User: The target is a bacterial 2Fe-2S ferredoxin-type domain-containing protein.

Target sequence: MNLTLRVNGRTIEADVDPEMMLVDVLRDHAGLTGPRVTCGVGLCGTCTVLLDEQPVSACILMAPLAQGKDITTIEGVPEDDRVVACFDRHHAFQCGFCIPGMVLTGRAMVAEGHAGDREQIREGLGGNLCRCGCYLKIIDAIEEAAQ

Starting minibinder: QLEGQIRRFQREANIYKRMAADPEKSAASLEEMNELFAPMGLTYVQALELQVSRFESVIEALRLKLAQ

Modelled complex:
């Protein structure tokens, strides 16, 4: 089937099976490798993208359901983005696997006003696992970005 | 940790529930979306309901793990 997606402000077209997951279309048909598949079942958040500004698990979302929505991957975040700048300032990265999902989730929390204190930020990151030990620095970065 | 994962999955499921509740608004073209899912034997709304069911199954599994 021919699928049309709006990704990072651009339209892509892909001929895919209807059951194909969004992360696979983004990686294999659009060459966007920021979203990753680690657990494959939505538990770790490395596949996080924004769908109409909402964090979603792209590894378990059927790709046709994203048609007509605005999809944002880490490749579409400007280099001068405030959340990215705060991640840099707080050194909130190490292995890089979790960072795309954490930045996108953080942007959504800040934009919605759901980053008012560290407990709220911690709760909002519950779907994004950090195995490299940067979790507290990530919270620091999102806290600053929300000010 | 498990409570945060459950809440994230509940938010995601709610996205698809809202889309299913107003399919003419959530679909750019309901006719085209129904055609996209027809090879699977599904309408657009049925595909959304399947998507919700996937998240509800994960939520149930996480709640069982939390109870341990």
């Amino acid at each position: 089937m021919n699928l049309t997606l709006r990704v990072n402000g651009r339209t892509i077209e892909a001929d895919v099976d209807p059951e194909m997951m969004l992360v696979d279309v983004l990686r294999d048909h659009a060459g966007l490798t920021g979203p990753r598949v680690t657990c494959g079942v939505g538990l770790c958040g490395t596949c996080t993208v924004l769908l109409d500004e909402q964090p979603v698990s792209a590894c378990i979302l059927m790709a046709p359901l994203a048609q007509g929505k605005d999809i944002t991957t880490i490749e579409g975040v400007p280099e001068d983005d405030r959340v990215v700048a705060c991640f840099d300032r707080h050194h909130a990265f190490q292995c890089g696997f979790c960072i795309p999902g954490m930045v996108l989730t953080g942007r959504a929390m800040v934009a919605e006003g759901h980053a008012g204190d560290r407990e709220q930020i911690r709760e909002g990151l519950g779907g994004n696992l950090c195995r490299c030990g940067c979790y507290l620095k990530i919270i620091d970065a999102i806290e600053e970005a929300a000010q | 940790q498990l409570e945060g994962q459950i809440r994230r999955f509940q938010r995601e499921a709610n996205i698809y529930k809202r889309m299913a509740a107003d399919p003419e608004k959530s679909a750019a073209s309901l006719e085209e979306m129904n055609e996209l899912f027809a090879p699977m034997g599904l309408t657009y709304v049925q595909a959304l309901e399947l998507q919700v069911s996937r998240f509800e199954s994960v939520i149930e599994a996480l709640r069982l793990k939390l109870a341990q």

Nothing here is measured; all structures and effects on binding are model predictions.

Is the binder mutant with E12F and Q51I predicted to out-bind the starting design, our reference?

Advisor: No, it is predicted to fall far short. In the reference, binder Glu12 lies against target Val56 and hydrogen-bonds to the side chain and backbone of target Ser57. Binder Gln51 bonds to the target backbone at Ile60 and Met62. Neither hydrophobic replacement can supply these bonds, which may be why the mutant cannot be placed reliably on the target.

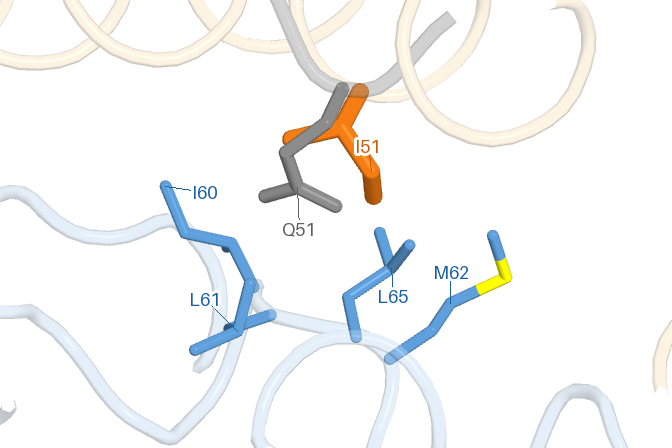
Q51I beside target Ile60, Leu61, Met62 and Leu65, with the old side chain gray, the new one orange and target residues blue. The close-ups each come from a single predicted structure, whose polar contacts are dashed; the description keeps to bonds found in a majority of the models.

User: Quick check on Q5E with R8K: gain, loss or wash?

Advisor: A predicted wash. In helix 1, binder Glu5 touches target Leu43 and Gly127 but lacks glutamine's hydrogen bond to the Leu43 backbone. Binder Lys8 trades arginine's bonds to target Thr48 and Asn128 for the backbone of Gly42 and Gly127. Binder Arg11 gains a bond to target Pro55, while binder Gln51 loses its bond to target Met62. These exchanges may cancel out, and the reference stays.

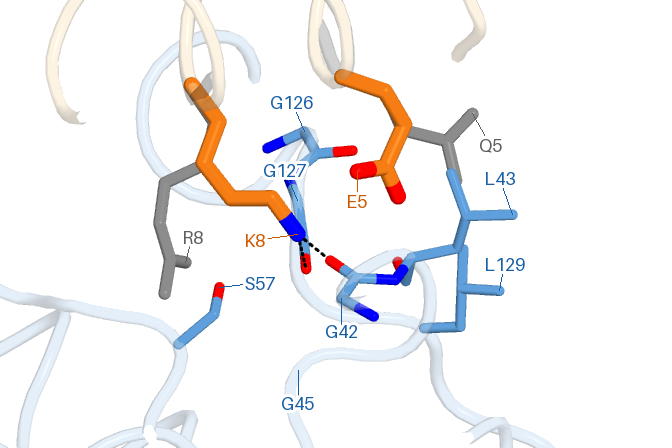
R8K and Q5E near target Gly42, Leu43 and Gly127.

User: Characterise the effect of R8K with Y16F.

Advisor: Favourable: predicted binding improves. Binder Lys8 again bonds to the target backbone at Gly42 and Gly127. Further along helix 1, Phe16 keeps target Leu61 and adds Leu51, hydrophobic neighbours that plausibly suit a ring without a hydroxyl. Binder Arg11 also engages target Pro55, and binder Leu50 meets target Met62. Neither substitution is tested alone, and both enter the reference.

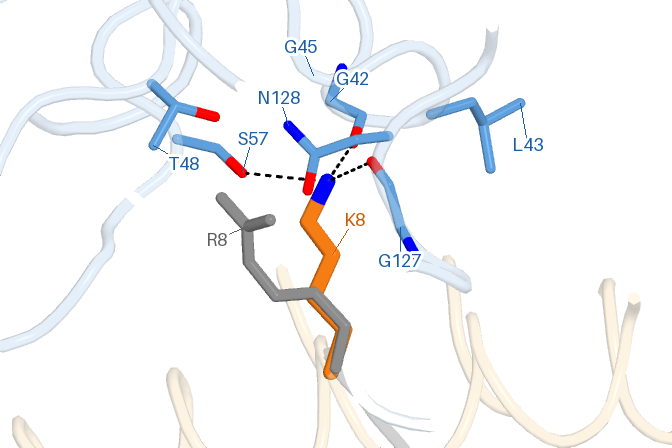
R8K among target Gly42, Thr48, Gly127 and Asn128.

User: Does E12S with Q51M improve or worsen binding?

Advisor: It greatly worsens predicted binding, and no dependable bound arrangement emerges. Binder Ser12 is probably too short to reproduce glutamate's bonds to target Ser57. In helix 3, Met51 is roughly glutamine's size but lacks the amide that bonds to the target backbone.

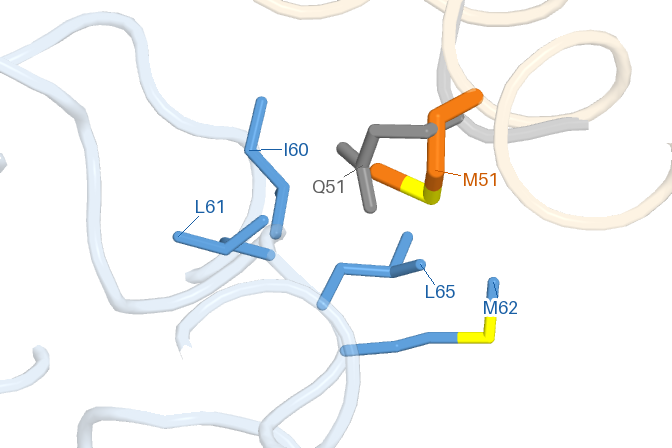
Q51M beside target Ile60, Leu61, Met62 and Leu65.

User: How is binding affected by F55N with V58I?

Advisor: It isn't, really, in the prediction, so neither is kept. In helix 3, binder Asn55 gives up most of phenylalanine's contact with target Ile60, and binder Ile58 stays as peripheral as the valine. Binder Arg54 now rests against Ile60, perhaps compensating, although the contacts of binder Phe16 with target Leu51 and binder Leu50 with target Met62 disappear.

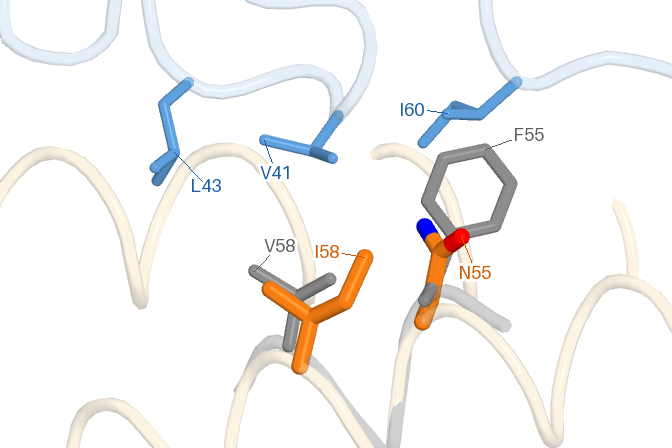
V58I and F55N near target Val41, Leu43 and Ile60.

User: Is G4L with Q51V a gain-of-affinity pair?

Advisor: No, it reduces predicted affinity, and the mutant's placement is uncertain. Binder Gly4 only grazes target Gly126 and Gly127, where leucine might crowd the loop. Binder Val51 cannot make glutamine's bonds to the target backbone. Either change could be responsible.

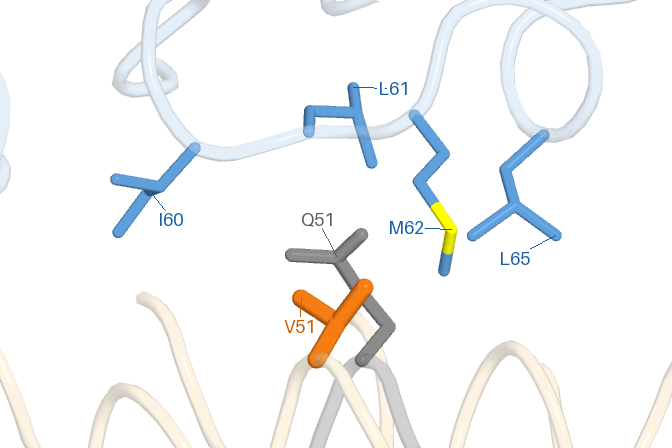
Q51V beside target Ile60, Leu61, Met62 and Leu65.

User: Can the mutant with R11L and Q51K out-bind the reference?

Advisor: No, it is expected to fall well short, with no trustworthy model of the complex. Binder Leu11 cannot keep arginine's hydrogen bond to the backbone of target Pro55. Binder Lys51 can donate hydrogen bonds, but it would bring a charge beside target Leu61 and Leu65, where a neutral amide probably fits better.

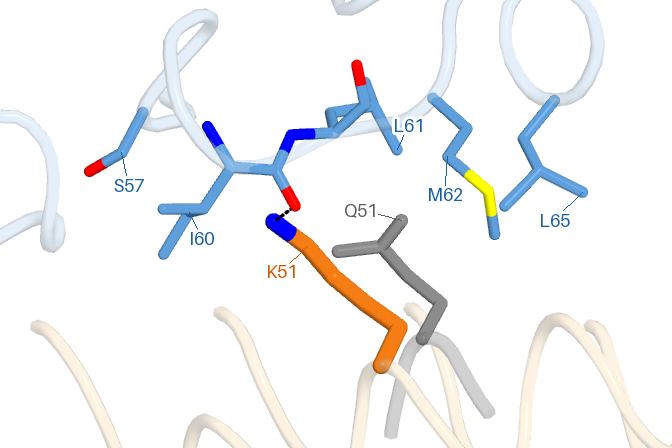
Q51K near target Ser57, Ile60, Leu61, Met62 and Leu65.

User: F9T with R11W: gain, loss or wash?

Advisor: A predicted loss, with no clear docking position. Binder Phe9 covers target Gly42, Leu43 and Ile60, a surface threonine is probably too small to span. Tryptophan at binder position 11 puts a rigid ring where flexible arginine reaches target Pro55. Their effects cannot be separated.

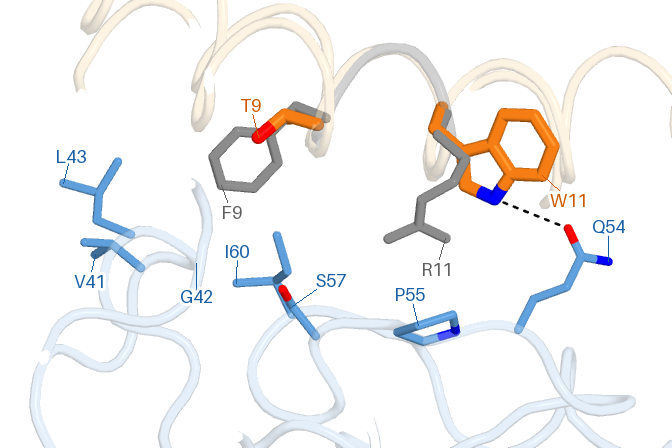
F9T and R11W near target Gly42, Leu43, Pro55 and Ile60.

User: How would you characterise Q5E with F55Y?

Advisor: Strongly favourable: modelled binding improves greatly, and this mutant becomes the reference. Binder Glu5 gives up glutamine's bond to target Leu43 and lies against Leu43 and Gly127. Binder Tyr55 keeps a ring on target Ile60. The new hydrogen bonds come from neighbours, with binder Lys8 reaching the backbone of target Leu43 and binder Arg54 that of Ile60. The benefit may therefore be indirect, and neither substitution can take sole credit.

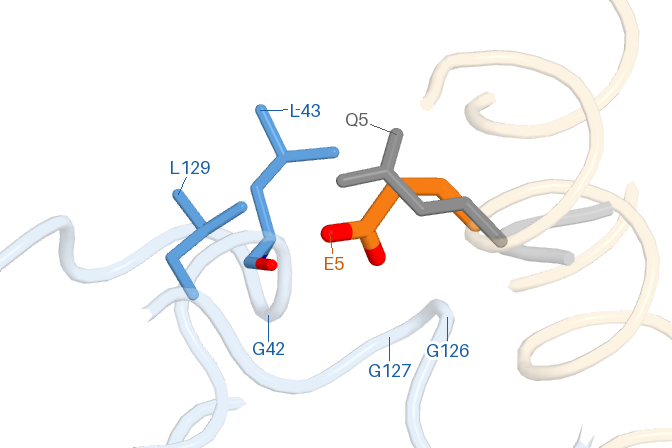
Q5E near target Gly42, Leu43 and Gly127.

User: Can you tell me whether E32T with A47S improves or worsens binding?

Advisor: Neither; the prediction looks neutral, and the reference stands. Before and after, binder position 32 in helix 2 only brushes target Gln67, and position 47 in helix 3 skims target Met62 and Leu65. Such marginal sites plausibly tolerate small polar side chains.

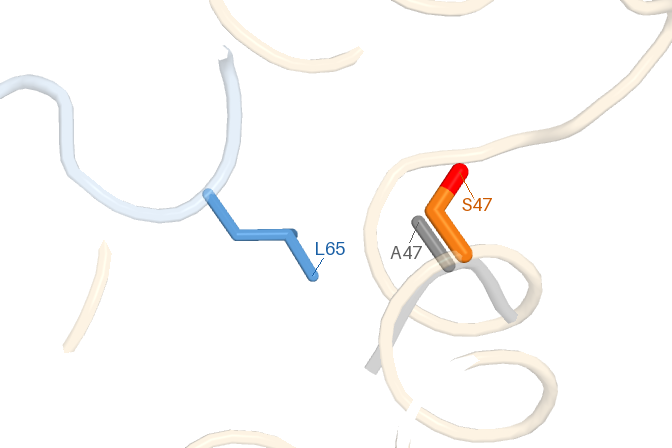
A47S near target Leu65.

User: How does binding respond to R7K with K8R?

Advisor: Very negatively, by prediction. Binder Lys7 forms a salt bridge with target Glu123, which the arginine hardly reaches. Binder Arg8 bonds to target Thr48, Ser57 and Asn128, abandoning lysine's bonds to the backbone of Gly42, Leu43 and Gly127. That backbone site may prefer lysine's compact charged group, though the contacts do not readily explain so large a drop.

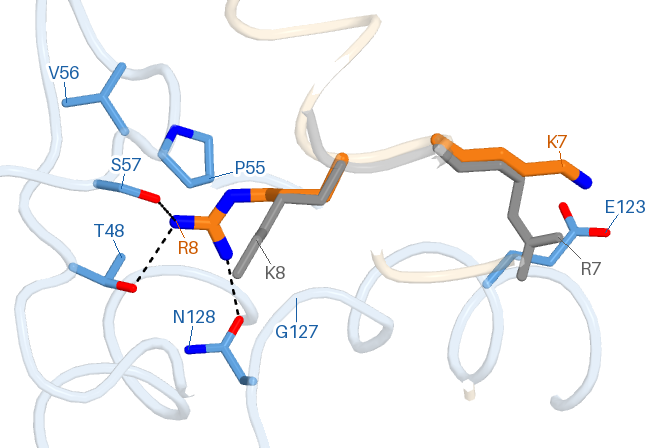
K8R and R7K near target Thr48, Ser57, Glu123 and Asn128.

User: Does E32Q with M40Y bring a gain in affinity?

Advisor: No, computed affinity falls. In helix 2, binder Tyr40 keeps target Pro18 but exchanges methionine's contact with Glu19 for Met1. Binder Gln32 loses its faint touch on the target, and binder Leu50 leaves target Met62. A stiff ring may fit this edge less well than a flexible methionine, though M40Y is not tested alone.

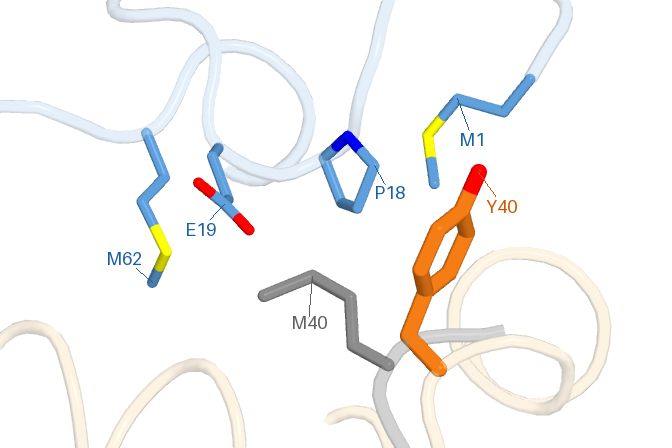
M40Y near target Met1, Pro18, Glu19 and Met62.

User: Can R11L with A47K beat the reference?

Advisor: No, predicted binding is far weaker, and the mutant has no settled position on the target. Binder Leu11 again removes the group that bonds to target Pro55. Binder Lys47 would put a long, charged side chain near hydrophobic target Met62 and Leu65. Both are plausible liabilities.

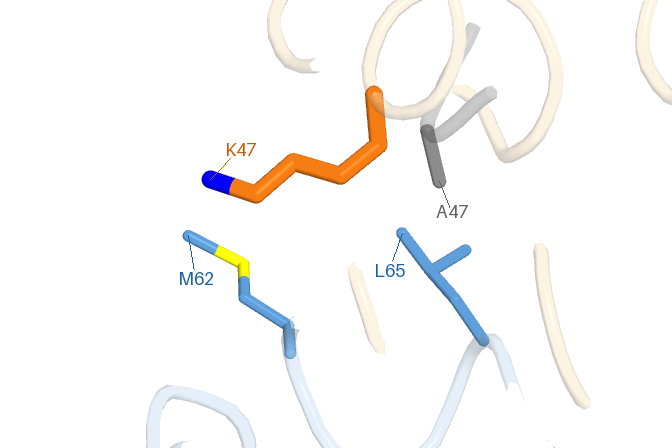
A47K near target Met62 and Leu65.

User: Is R7K with F37R a gain, a loss or a wash?

Advisor: A large predicted loss, leaving the bound geometry unresolved. Binder Phe37 in helix 2 sits on target Pro64 and Leu65, a nonpolar patch that should suit a ring better than charged arginine. Binder Arg7 has little target contact, but R7K also appears in another much weaker mutant, so it may contribute.

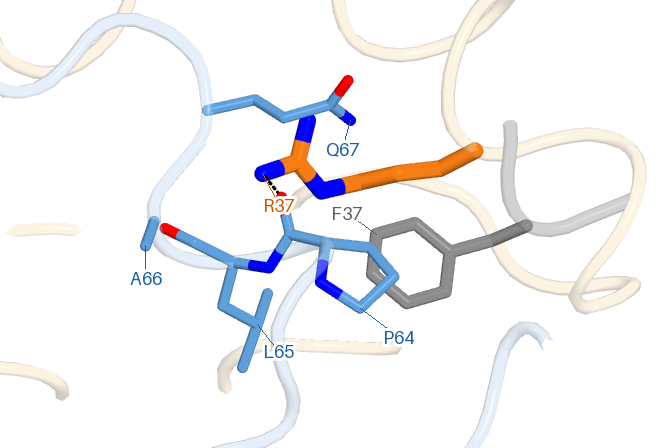
F37R beside target Pro64 and Leu65.

User: Characterise the effect of M19W with R54V.

Advisor: Favourable: binding is predicted to improve, and both substitutions join the reference. In helix 1, binder Trp19 keeps methionine's contact with target Lys69 and extends to target Leu51. Binder Val54 loses arginine's bond to the backbone of target Ile60, and binder Met40 leaves target Glu19. The broad indole ring may bury enough surface to outweigh those losses, although its effect is not isolated.

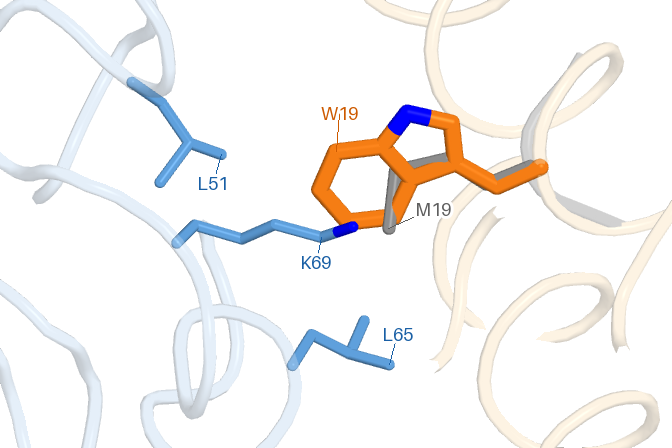
M19W near target Leu51, Leu65 and Lys69.

User: Can you tell me whether L36D with L62V improves or worsens binding to the target?

Advisor: Neither; it is modelled as neutral and is not adopted. Binder Asp36 keeps target Met1, loses Pro64 and hydrogen-bonds to Gln67, while the shorter binder Val62 scarcely reaches target Leu43. Binder Met33 and Met40 pick up target Leu65 and Glu19 respectively, but binder Arg18 loses its bond to target Gln54. The trades appear to balance.

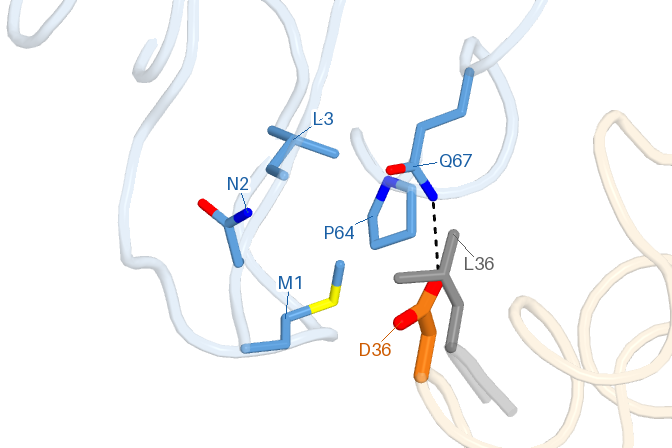
L36D near target Met1, Pro64 and Gln67.

User: How is binding affected by L36Y with V54Y?

Advisor: Hardly at all, according to the prediction, so the reference is unchanged. Binder Tyr36 loses target Pro64 but bonds to Gln67 and the Asn2 backbone. Binder Tyr54 rests on target Ile60 and bonds to the Val41 backbone. Meanwhile, binder Phe9, Arg18 and Leu50 lose target Ile60, Gln54 and Met62 respectively, which may offset the additions.

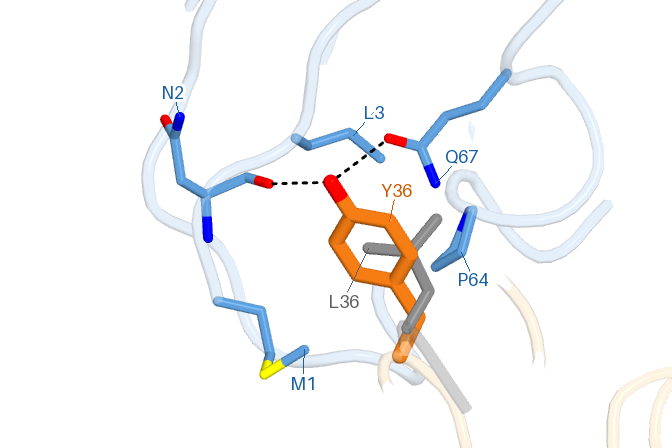
L36Y near target Met1, Asn2, Pro64 and Gln67.

User: Is E12R with Y44W a gain-of-affinity mutant?

Advisor: No, predicted affinity drops sharply, and no convincing complex forms. Binder Arg12 reverses the charge and lengthens the side chain that bonds to target Ser57. In helix 3, binder Trp44 enlarges a ring that already meets target Leu65. The other mutants at position 12 cast suspicion on E12R without clearing Y44W.

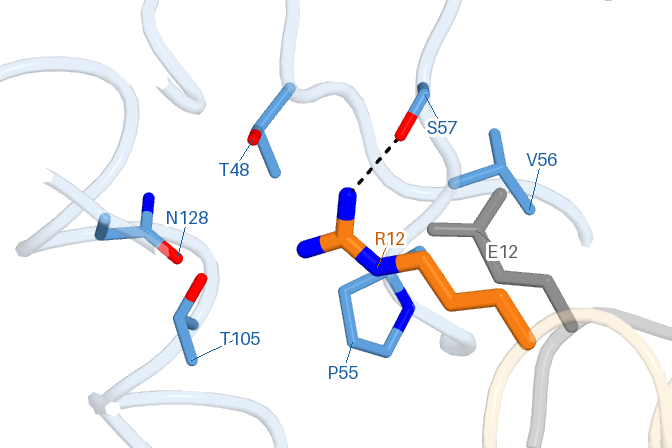
E12R near target Thr48, Val56 and Ser57.

User: Can the mutant with G4H and E12S out-bind the reference?

Advisor: No, it is predicted to fall far short. Binder His4 gains a hydrogen bond to target Glu123, which glycine does not reach. However, binder Ser12 loses glutamate's hold on target Val56 and Ser57 and only grazes Pro55. Binder Arg7 adds a salt bridge to Glu123, while binder Glu5 and Arg18 lose target Gly127 and Gln54 respectively. Contacts with Glu123 seem unable to replace those with Ser57.

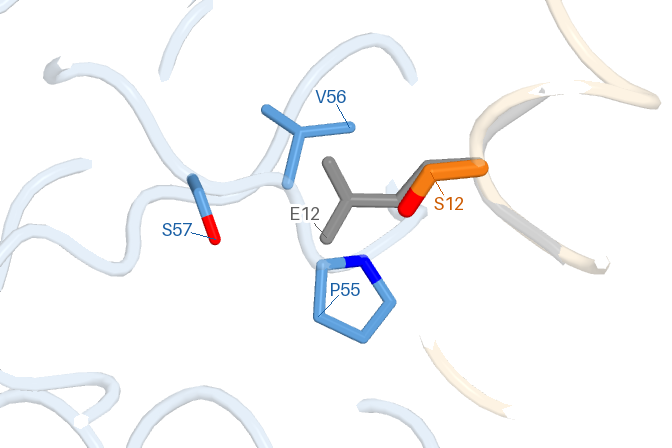
E12S beside target Pro55, Val56 and Ser57.

User: Which design comes out best overall?

Advisor: The reference carrying Q5E, R8K, Y16F, M19W, R54V and F55Y. It is predicted to bind far better than the starting design, and its interface is modelled with confidence.

Final sequence: QLEGEIRKFQREANIFKRWAADPEKSAASLEEMNELFAPMGLTYVQALELQVSVYESVIEALRLKLAQ

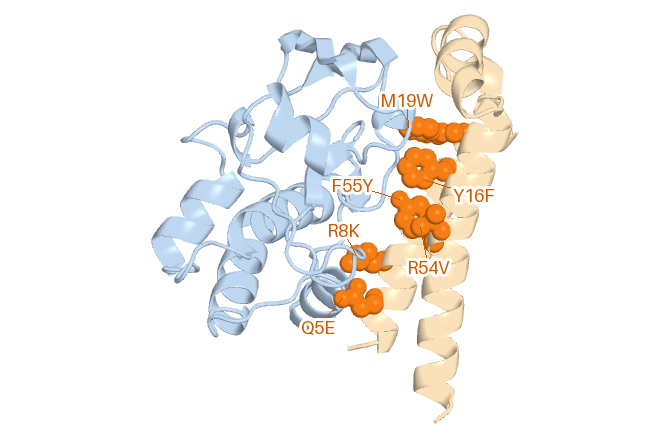
The whole final complex, with the target pale blue, the binder pale orange and side chains that differ from the start as orange spheres.

User: What does this target want from a binder?

Advisor: The predictions favour well-placed hydrogen bonds, many to the target backbone, surrounded by hydrophobic contacts. On the binder, that means Glu12 for target Ser57, Gln51 for target Ile60 and Met62, Lys8 for target Gly42, Leu43 and Gly127, and Arg11 for target Pro55.

Around these, they favour aromatic binder residues: Phe9 over target Leu43 and Ile60, Phe16 and Trp19 at target Leu51, Phe37 on target Pro64 and Leu65, and Tyr55 on target Ile60, which arrives together with binder Glu5. Binder positions 36, 54, 58 and 62 appear more tolerant.

They argue against replacing binder Glu12, Gln51 or Arg11, shrinking Phe9, or placing positive charge near target Leu65. New bonds to target Glu123 do not rescue mutants that give up central ones. Because substitutions come in pairs throughout, each single-position preference remains an inference.